The starting design was a 69-residue helical minibinder set against a DUF402 domain-containing protein from Gryllotalpicola.

Target sequence: MIVRFEEFDNTPLETLTCEARGADSRGAWFTIDPDSALFVPWNADWCVRFYAGDAGGLEVFAQAVKPVRISGELIEFIALDLGVEVEDGAVRLTGEDEFEWNQVAQDYPAELVTRAQRAVNEAFERLMLAEYPFDRSAAEIIGTLRNVQDTSTE

Starting binder: MKITEEEIEELFEEIIEEFGLEIITEPNGAQKMLDFLKEKGVEISEEIREKFVSELYKRLRKYQRRKKQ

Computed backbone of the complex, before any changes:
Amino acid sequence: MIVRFEEFDNTPLETLTCEARGADSRGAWFTIDPDSALFVPWNADWCVRFYAGDAGGLEVFAQAVKPVRISGELIEFIALDLGVEVEDGAVRLTGEDEFEWNQVAQDYPAELVTRAQRAVNEAFERLMLAEYPFDRSAAEIIGTLRNVQDTSTE
Amino acid sequence: MKITEEEIEELFEEIIEEFGLEIITEPNGAQKMLDFLKEKGVEISEEIREKFVSELYKRLRKYQRRKKQ
Repeated sequence: MIVRFEEFDNTPLETLTCEARGADSRGAWFTIDPDSALFVPWNADWCVRFYAGDAGGLEVFAQAVKPVRISGELIEFIALDLGVEVEDGAVRLTGEDEFEWNQVAQDYPAELVTRAQRAVNEAFERLMLAEYPFDRSAAEIIGTLRNVQDTSTE
Repeated sequence: MKITEEEIEELFEEIIEEFGLEIITEPNGAQKMLDFLKEKGVEISEEIREKFVSELYKRLRKYQRRKKQ
């Protein structure tokens, strides 16, 4: 599975190689490596990455996106700059300067601006209320992968 | 229960006195705050949750802008 991020003007930003770890009515889970998970909701304009930290906590990065394509082998997103992260146990809103700049530089339509703002607000709300996927879901995905890996090397 | 923006702000000030300002940067912070309000007898509707989280977002933005200055 490939997950690709682009700017609104289609400038490439990032490409991830991921493995699918399950899906239900809410969205799909992927792993990037043994310490990282990605969740892609079906009905929202954000996605979120989780990273296992050294202290056993999770670092989080949720970002506003516009899904362009979702298939069995490829997911394409337009990155819309705004995000929410958890680092060192603190929540931060991110990407506001880039968002303001790109509205002018890339001529974001008003609808796209509203969509990005709504997306980051929703992700923020779920994060601050510990609602799925910001509950224990990511820790379980990462923990399961680590346990299987440890058992396999015995 | 209908709640005004002024009432939301007053509840926020009580929460800040209880937990300190840094609660607004904590993961799960909103849930801790809502639990505090429930203990004080405030009934939490979906409307109140939405307004409360919206206010939290605004305060976090202000907090971060102040730190940039």

All structures and outcomes were computed, with no assay behind them. The binder's fourth helix laid V53, L56, Y57 and L60 across a largely nonpolar target surface around L93, F124, M128 and L129. Binder T25, A30 and Q64 hydrogen-bonded to the target backbone, while R49, R61, R65 and K68 paired with acidic target side chains. Throughout, residues numbered above 69 belong to the target. Each round was compared with the working design, the best obtained up to that point.

Round 1 combined V53T and R61P. V53 had rested on target F124, E125 and L129, and R61 had touched L93 and paired with E96. The combination was likely a large setback. No reliable bound arrangement emerged, so contacts could not be read. Proline may have disrupted the helix, and threonine may have been too polar for its surroundings.

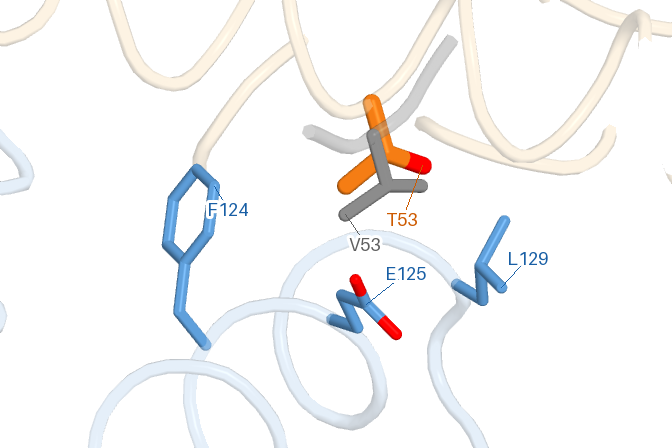
V53T beside target F124, E125 and L129, with the old side chain gray, the new one orange and target residues blue. Dashes in these pictures mark polar contacts in a single prediction; the discussion ignores those that don't recur across predictions.

Round 2 tried L34Y and L56V. L34 had grazed target L129, while L56 had lain against F124 and M128. Once these were introduced, the binder was predicted to bind far more loosely. Y34 settled on L129, but V56 missed M128, and other contacts disappeared, including the K68 salt bridge to D97. Shorter, branched valine plausibly fitted poorly.

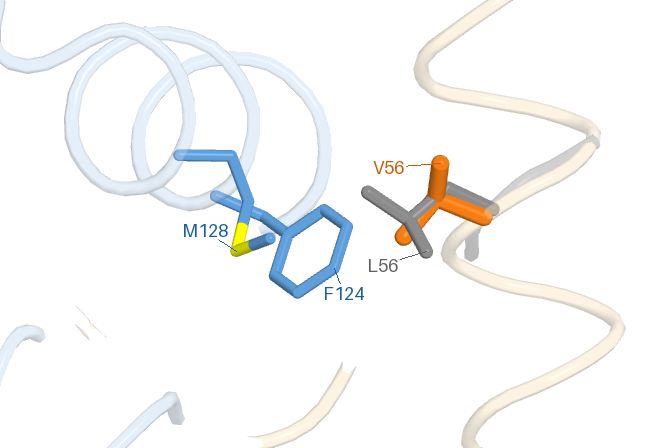
L56V with target F124 and M128.

Round 3 made T25S and N28L. The T25 backbone had bonded to target V91, and N28 had brushed L127, M128 and A130. With both applied, binding was expected to go down. S25 kept the bond, L28 found no lasting partner, and Y57 left N121. A nonpolar side chain with no target surface to cover may have suited the loop poorly.

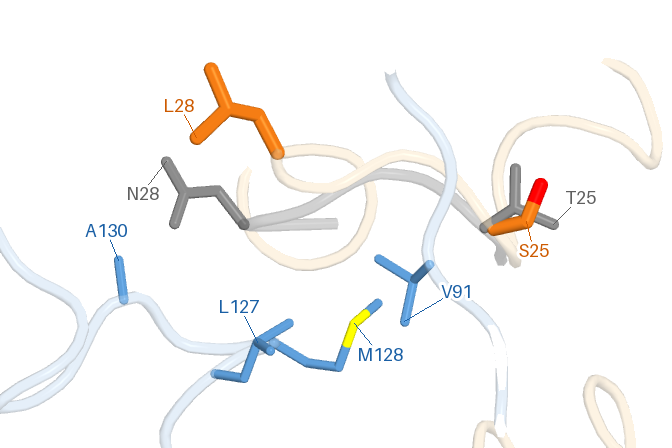
T25S and N28L near target V91, L127, M128 and A130.

Round 4 paired N28F, at that lightly engaged loop position, with A30Y. A30 had sat against target M128 and L129, bonding backbone to backbone with M128. What the pair did to predicted binding was weaken it. F28 reached A130 and Y30 still touched both neighbors, but the backbone bond was gone. Tyrosine's bulk probably held the chains apart.

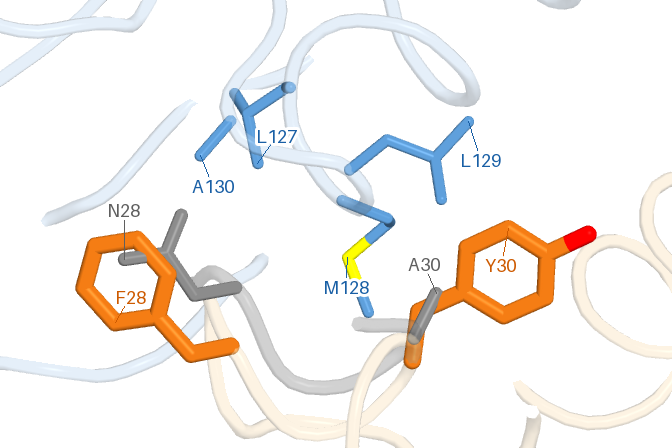
A30Y and N28F beside target L127, M128, L129 and A130.

Round 5 joined another loop replacement, N28T, to R49Q. R49 had formed a salt bridge with target E131. The pair was likely a wash. T28 made no persistent contact, and Q49 leaned on L129 instead of E131, suggesting that the bridge was dispensable or that the new contact offset its loss.

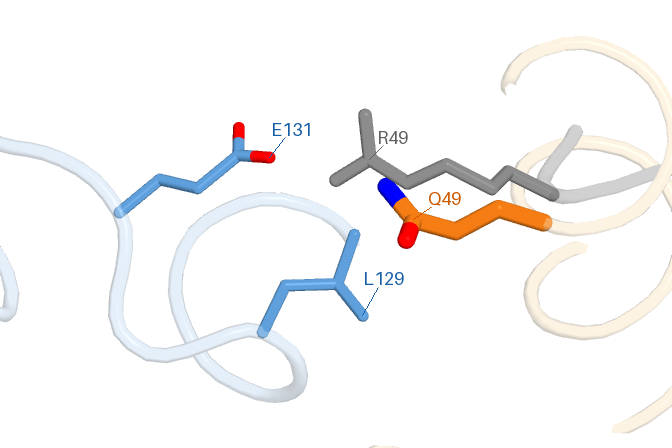
R49Q with target L129 and E131.

Round 6 tested E50R and V53A. E50 had only skimmed target E125, whereas V53 had met F124, E125 and L129. In this form, the binder was modelled to hold the target more loosely. R50 remained marginal, and A53 fell short of F124. Losing that nonpolar contact was a plausible cause.

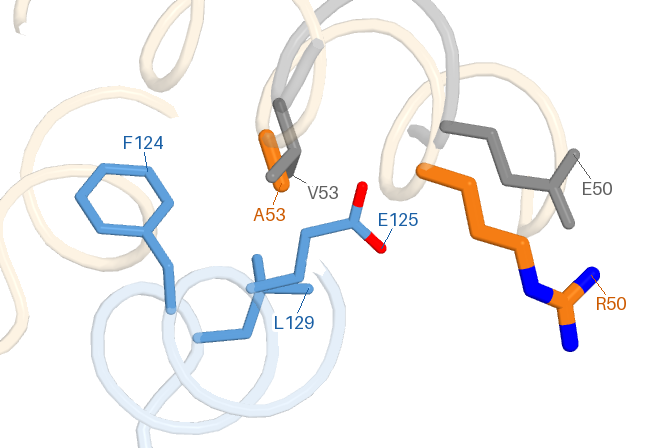
V53A and E50R near target F124, E125 and L129.

Round 7 introduced Q31K and Y57F. Q31 had lightly touched target M128 and L129, and Y57 had covered L93, N121 and F124. With these applied, binding was expected to stay flat. K31 gained a backbone bond to M128 and rested on L129. F57 kept the tyrosine's partners, implying that the hydroxyl contributed little.

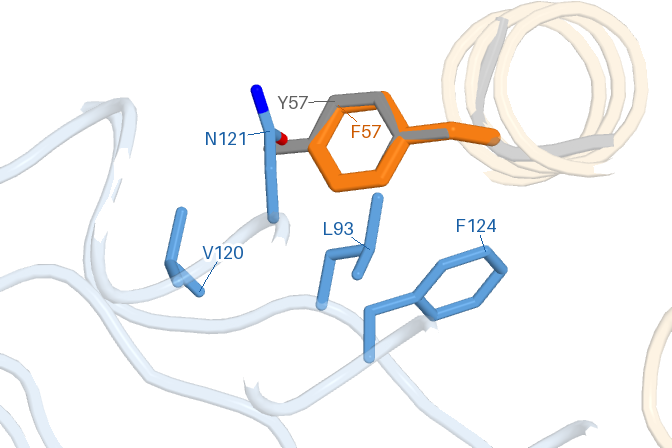
Y57F among target L93, V120, N121 and F124.

Round 8 combined R61H and Q64M. R61 had touched target L93 and paired with E96; Q64 had lain along R92 and L93, bonding to the L93 backbone. The computed effect was to weaken binding sharply. H61 traded the salt bridge for a hydrogen bond, and M64 kept its neighbors but lost the backbone bond. Either polar change could have been responsible.

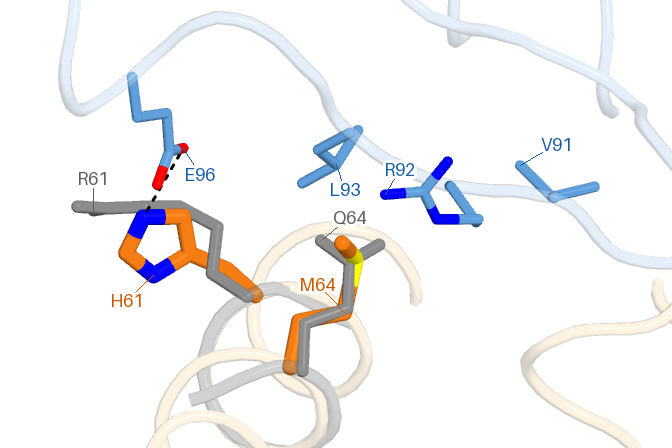
Q64M and R61H with target V91, R92, L93 and E96.

Round 9 made E26V and Q64Y. E26 had brushed target G89, V91 and M128, and Q64 had gripped the L93 backbone. These replacements were likely a setback. V26 stayed peripheral, while Y64 left L93 and bonded to the V91 backbone. The relocated bond apparently did not substitute for the original.

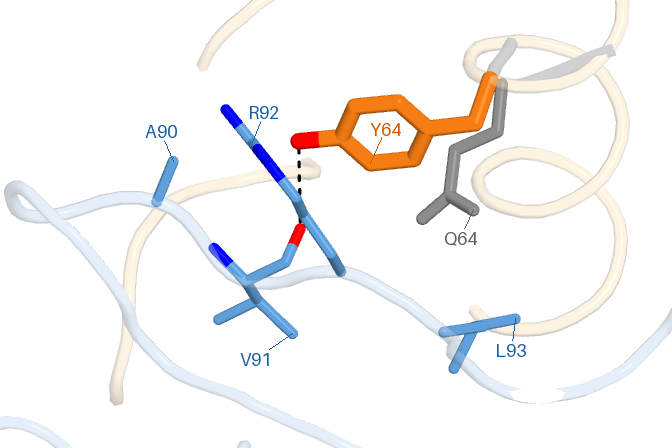
Q64Y beside target A90, V91, R92 and L93.

Round 10 tried L60Q and R65I. L60 had pressed against target L93 and F124, and R65 had paired with E96. Once both were in place, the binder was predicted to bind much more loosely. Q60 added a bond to the V91 backbone, but I65 disengaged and V53 lost F124. An amide in a nonpolar site and a missing charge pair may both have been costly.

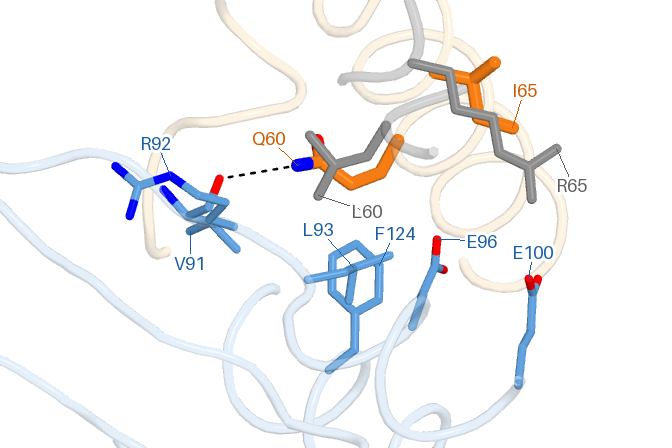
L60Q and R65I near target V91, L93, E96 and F124.

Round 11 tested G29R and Q64V. G29 had just reached target M128, and Q64 had engaged R92 and L93. With this pair applied, binding was expected to fall steeply. The binder could not be placed with confidence. Arginine may have crowded a close approach, and valine's side chain could not have supplied glutamine's hydrogen bond.

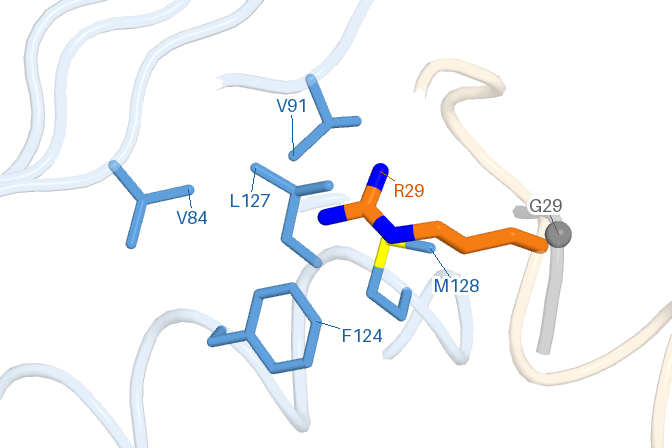
G29R, overlaid on the working design's pose, with target V84, V91, F124, L127 and M128.

Round 12 paired T25I with L56A. T25 had bonded to the target V91 backbone, and L56 had spanned F124 and M128. What this did to modelled binding was weaken it greatly. I25 preserved the bond, but A56 touched only F124. As in round 2, shortening residue 56 was a reasonable suspect, though neither round isolated it.

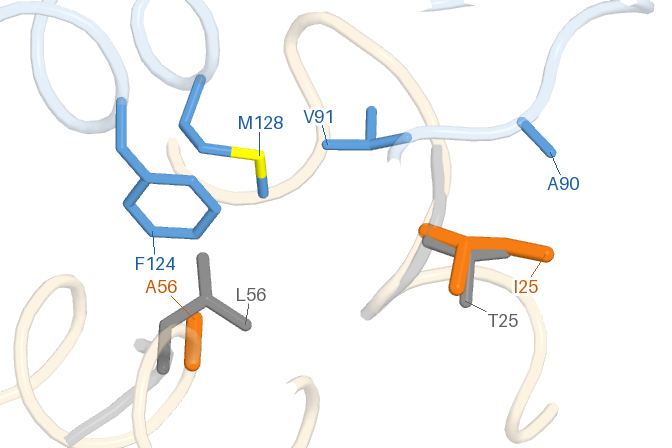
T25I and L56A with target A90, V91, F124 and M128.

Round 13 introduced E50K and L60W. E50 had grazed target E125, and L60 had sat on L93 and F124. The variant was likely a step back. K50 had no stable contact. W60 additionally reached V84, V91 and R92, but V53 lost F124, Y57 lost L93 and R65 lost E96. The large ring seemed to gain its contacts by displacing the rest of the helix.

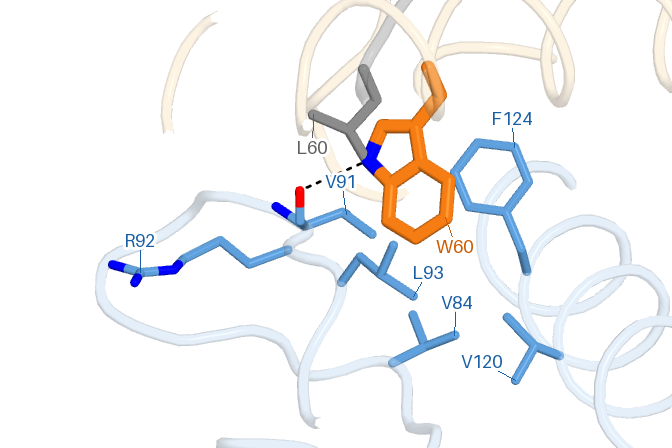
L60W among target V84, V91, R92, L93, V120 and F124.

Round 14 combined L56F and Q64H, replacing the leucine on target F124 and M128 and the glutamine bonded to L93. So altered, the binder was predicted to hold on far more loosely. Its position was too uncertain for contacts to explain the result, although either rigid ring might have fitted badly.

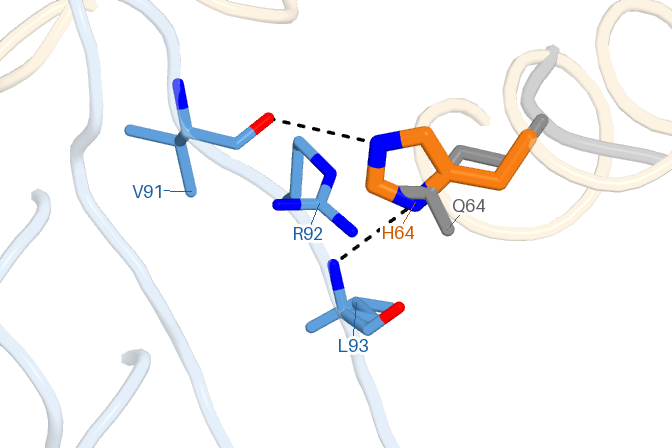
Q64H beside target V91, R92 and L93.

Round 15 made N28D and Y57R. N28 had skimmed target L127, M128 and A130, and Y57 had covered L93, N121 and F124. With both applied, binding was expected to hold level. D28 remained marginal. R57 lost L93 but stayed on F124 and hydrogen-bonded to N121, which perhaps compensated for the missing ring.

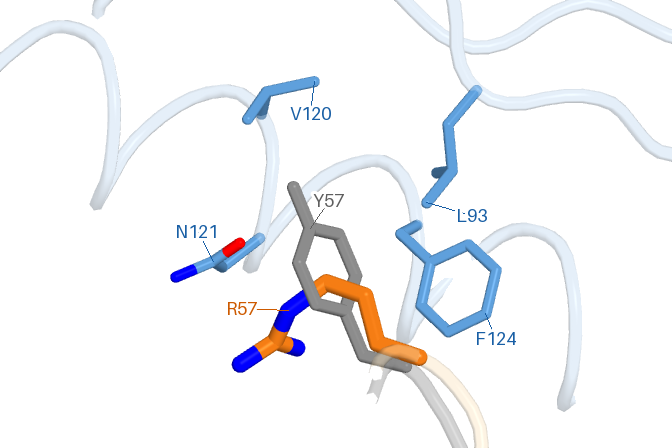
Y57R with target L93, V120, N121 and F124.

Round 16 tried N28G and Y57F, again replacing the asparagine near target L127 and the tyrosine on L93, N121 and F124. What they did to predicted binding was strengthen it, and both entered the working design. G28 formed a backbone bond with L127, and G29 gained one with M128, while F57 kept the same partners. Glycine's flexibility probably let the loop approach the target backbone. The neutral result with Y57F in round 7 supported that reading, though N28G was never tested alone.

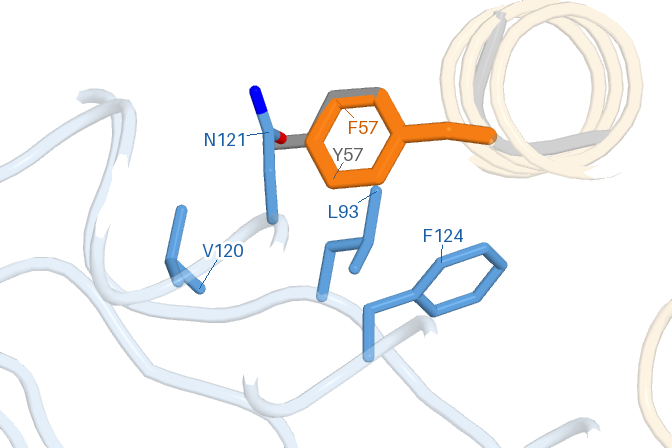
Y57F against target L93, V120, N121 and F124.

Round 17 repeated E50R and V53A on the new working design, where E50 had no lasting contact and V53 still met target F124, E125 and L129. The pair was likely a setback again. R50 now touched L129 and paired with E131, but binder E46 came near that same negative charge, and A53 lost F124. Repulsion and lost packing may have outweighed the new bridge.

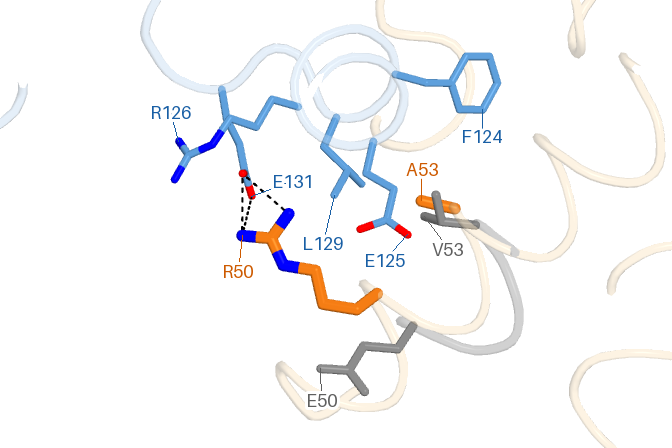
V53A and E50R with target F124, E125, R126, L129 and E131.

Round 18 tested S54M and E55F, at two fourth-helix positions that had made no consistent target contact. Once these were adopted, the binder was predicted to bind more tightly, and both were kept. M54 reached N121 and F57 added V120, although P27 lost G89 and L56 lost M128. F55 stayed clear of the target. Methionine may have extended the interface, but an indirect contribution from F55 could not be excluded.

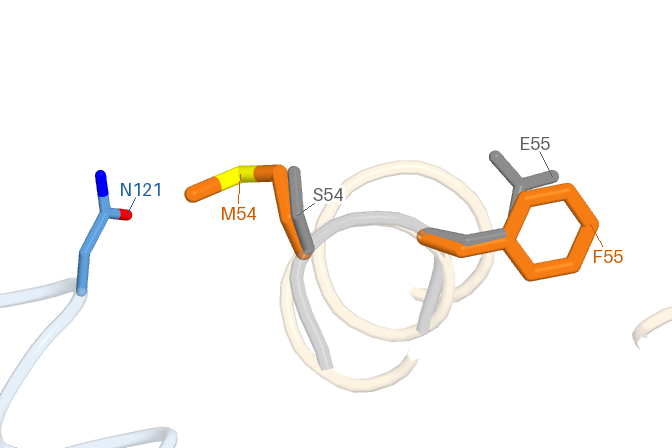
S54M and E55F with target N121.

The best design overall carried N28G, S54M, E55F and Y57F, and was predicted to bind better than the starting design, with a confidently modelled interface.

Final binder: MKITEEEIEELFEEIIEEFGLEIITEPGGAQKMLDFLKEKGVEISEEIREKFVMFLFKRLRKYQRRKKQ

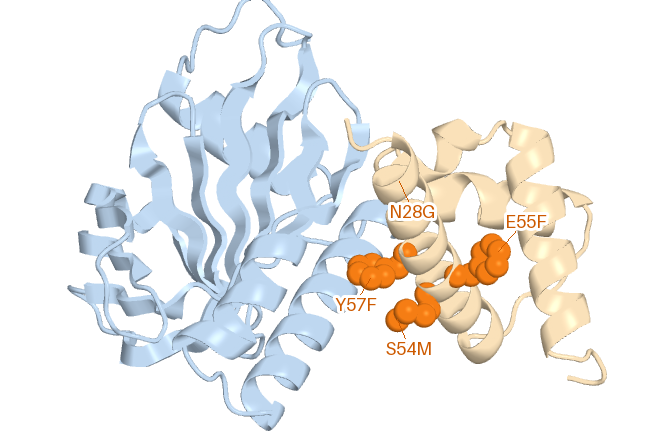
The final complex, with the target pale blue, the binder pale orange and side chains that differ from the start as orange spheres.

The predictions favored a nonpolar helical face over target L93 and F124: valine at binder position 53, leucines at 56 and 60, and phenylalanine at the more tolerant position 57, with M54 and F55 alongside. They also favored small residues at 28 to 30, where the binder backbone bonded to target L127 and M128, and glutamine at 64 to meet the L93 backbone. Basic R65 and K68 remained paired with target E96 and D97, whereas the charge at 49 appeared optional.

Because replacements came in pairs, individual preferences remained inferences. Even so, the predictions disfavored every variant that shrank 53 or 56, made 53 or 60 polar, put an aromatic ring at 56 or 60, added bulk at 29 or 30, or replaced R61 or Q64. Extra contacts from a larger side chain were no guarantee of better predicted binding when existing packing or backbone bonds were lost.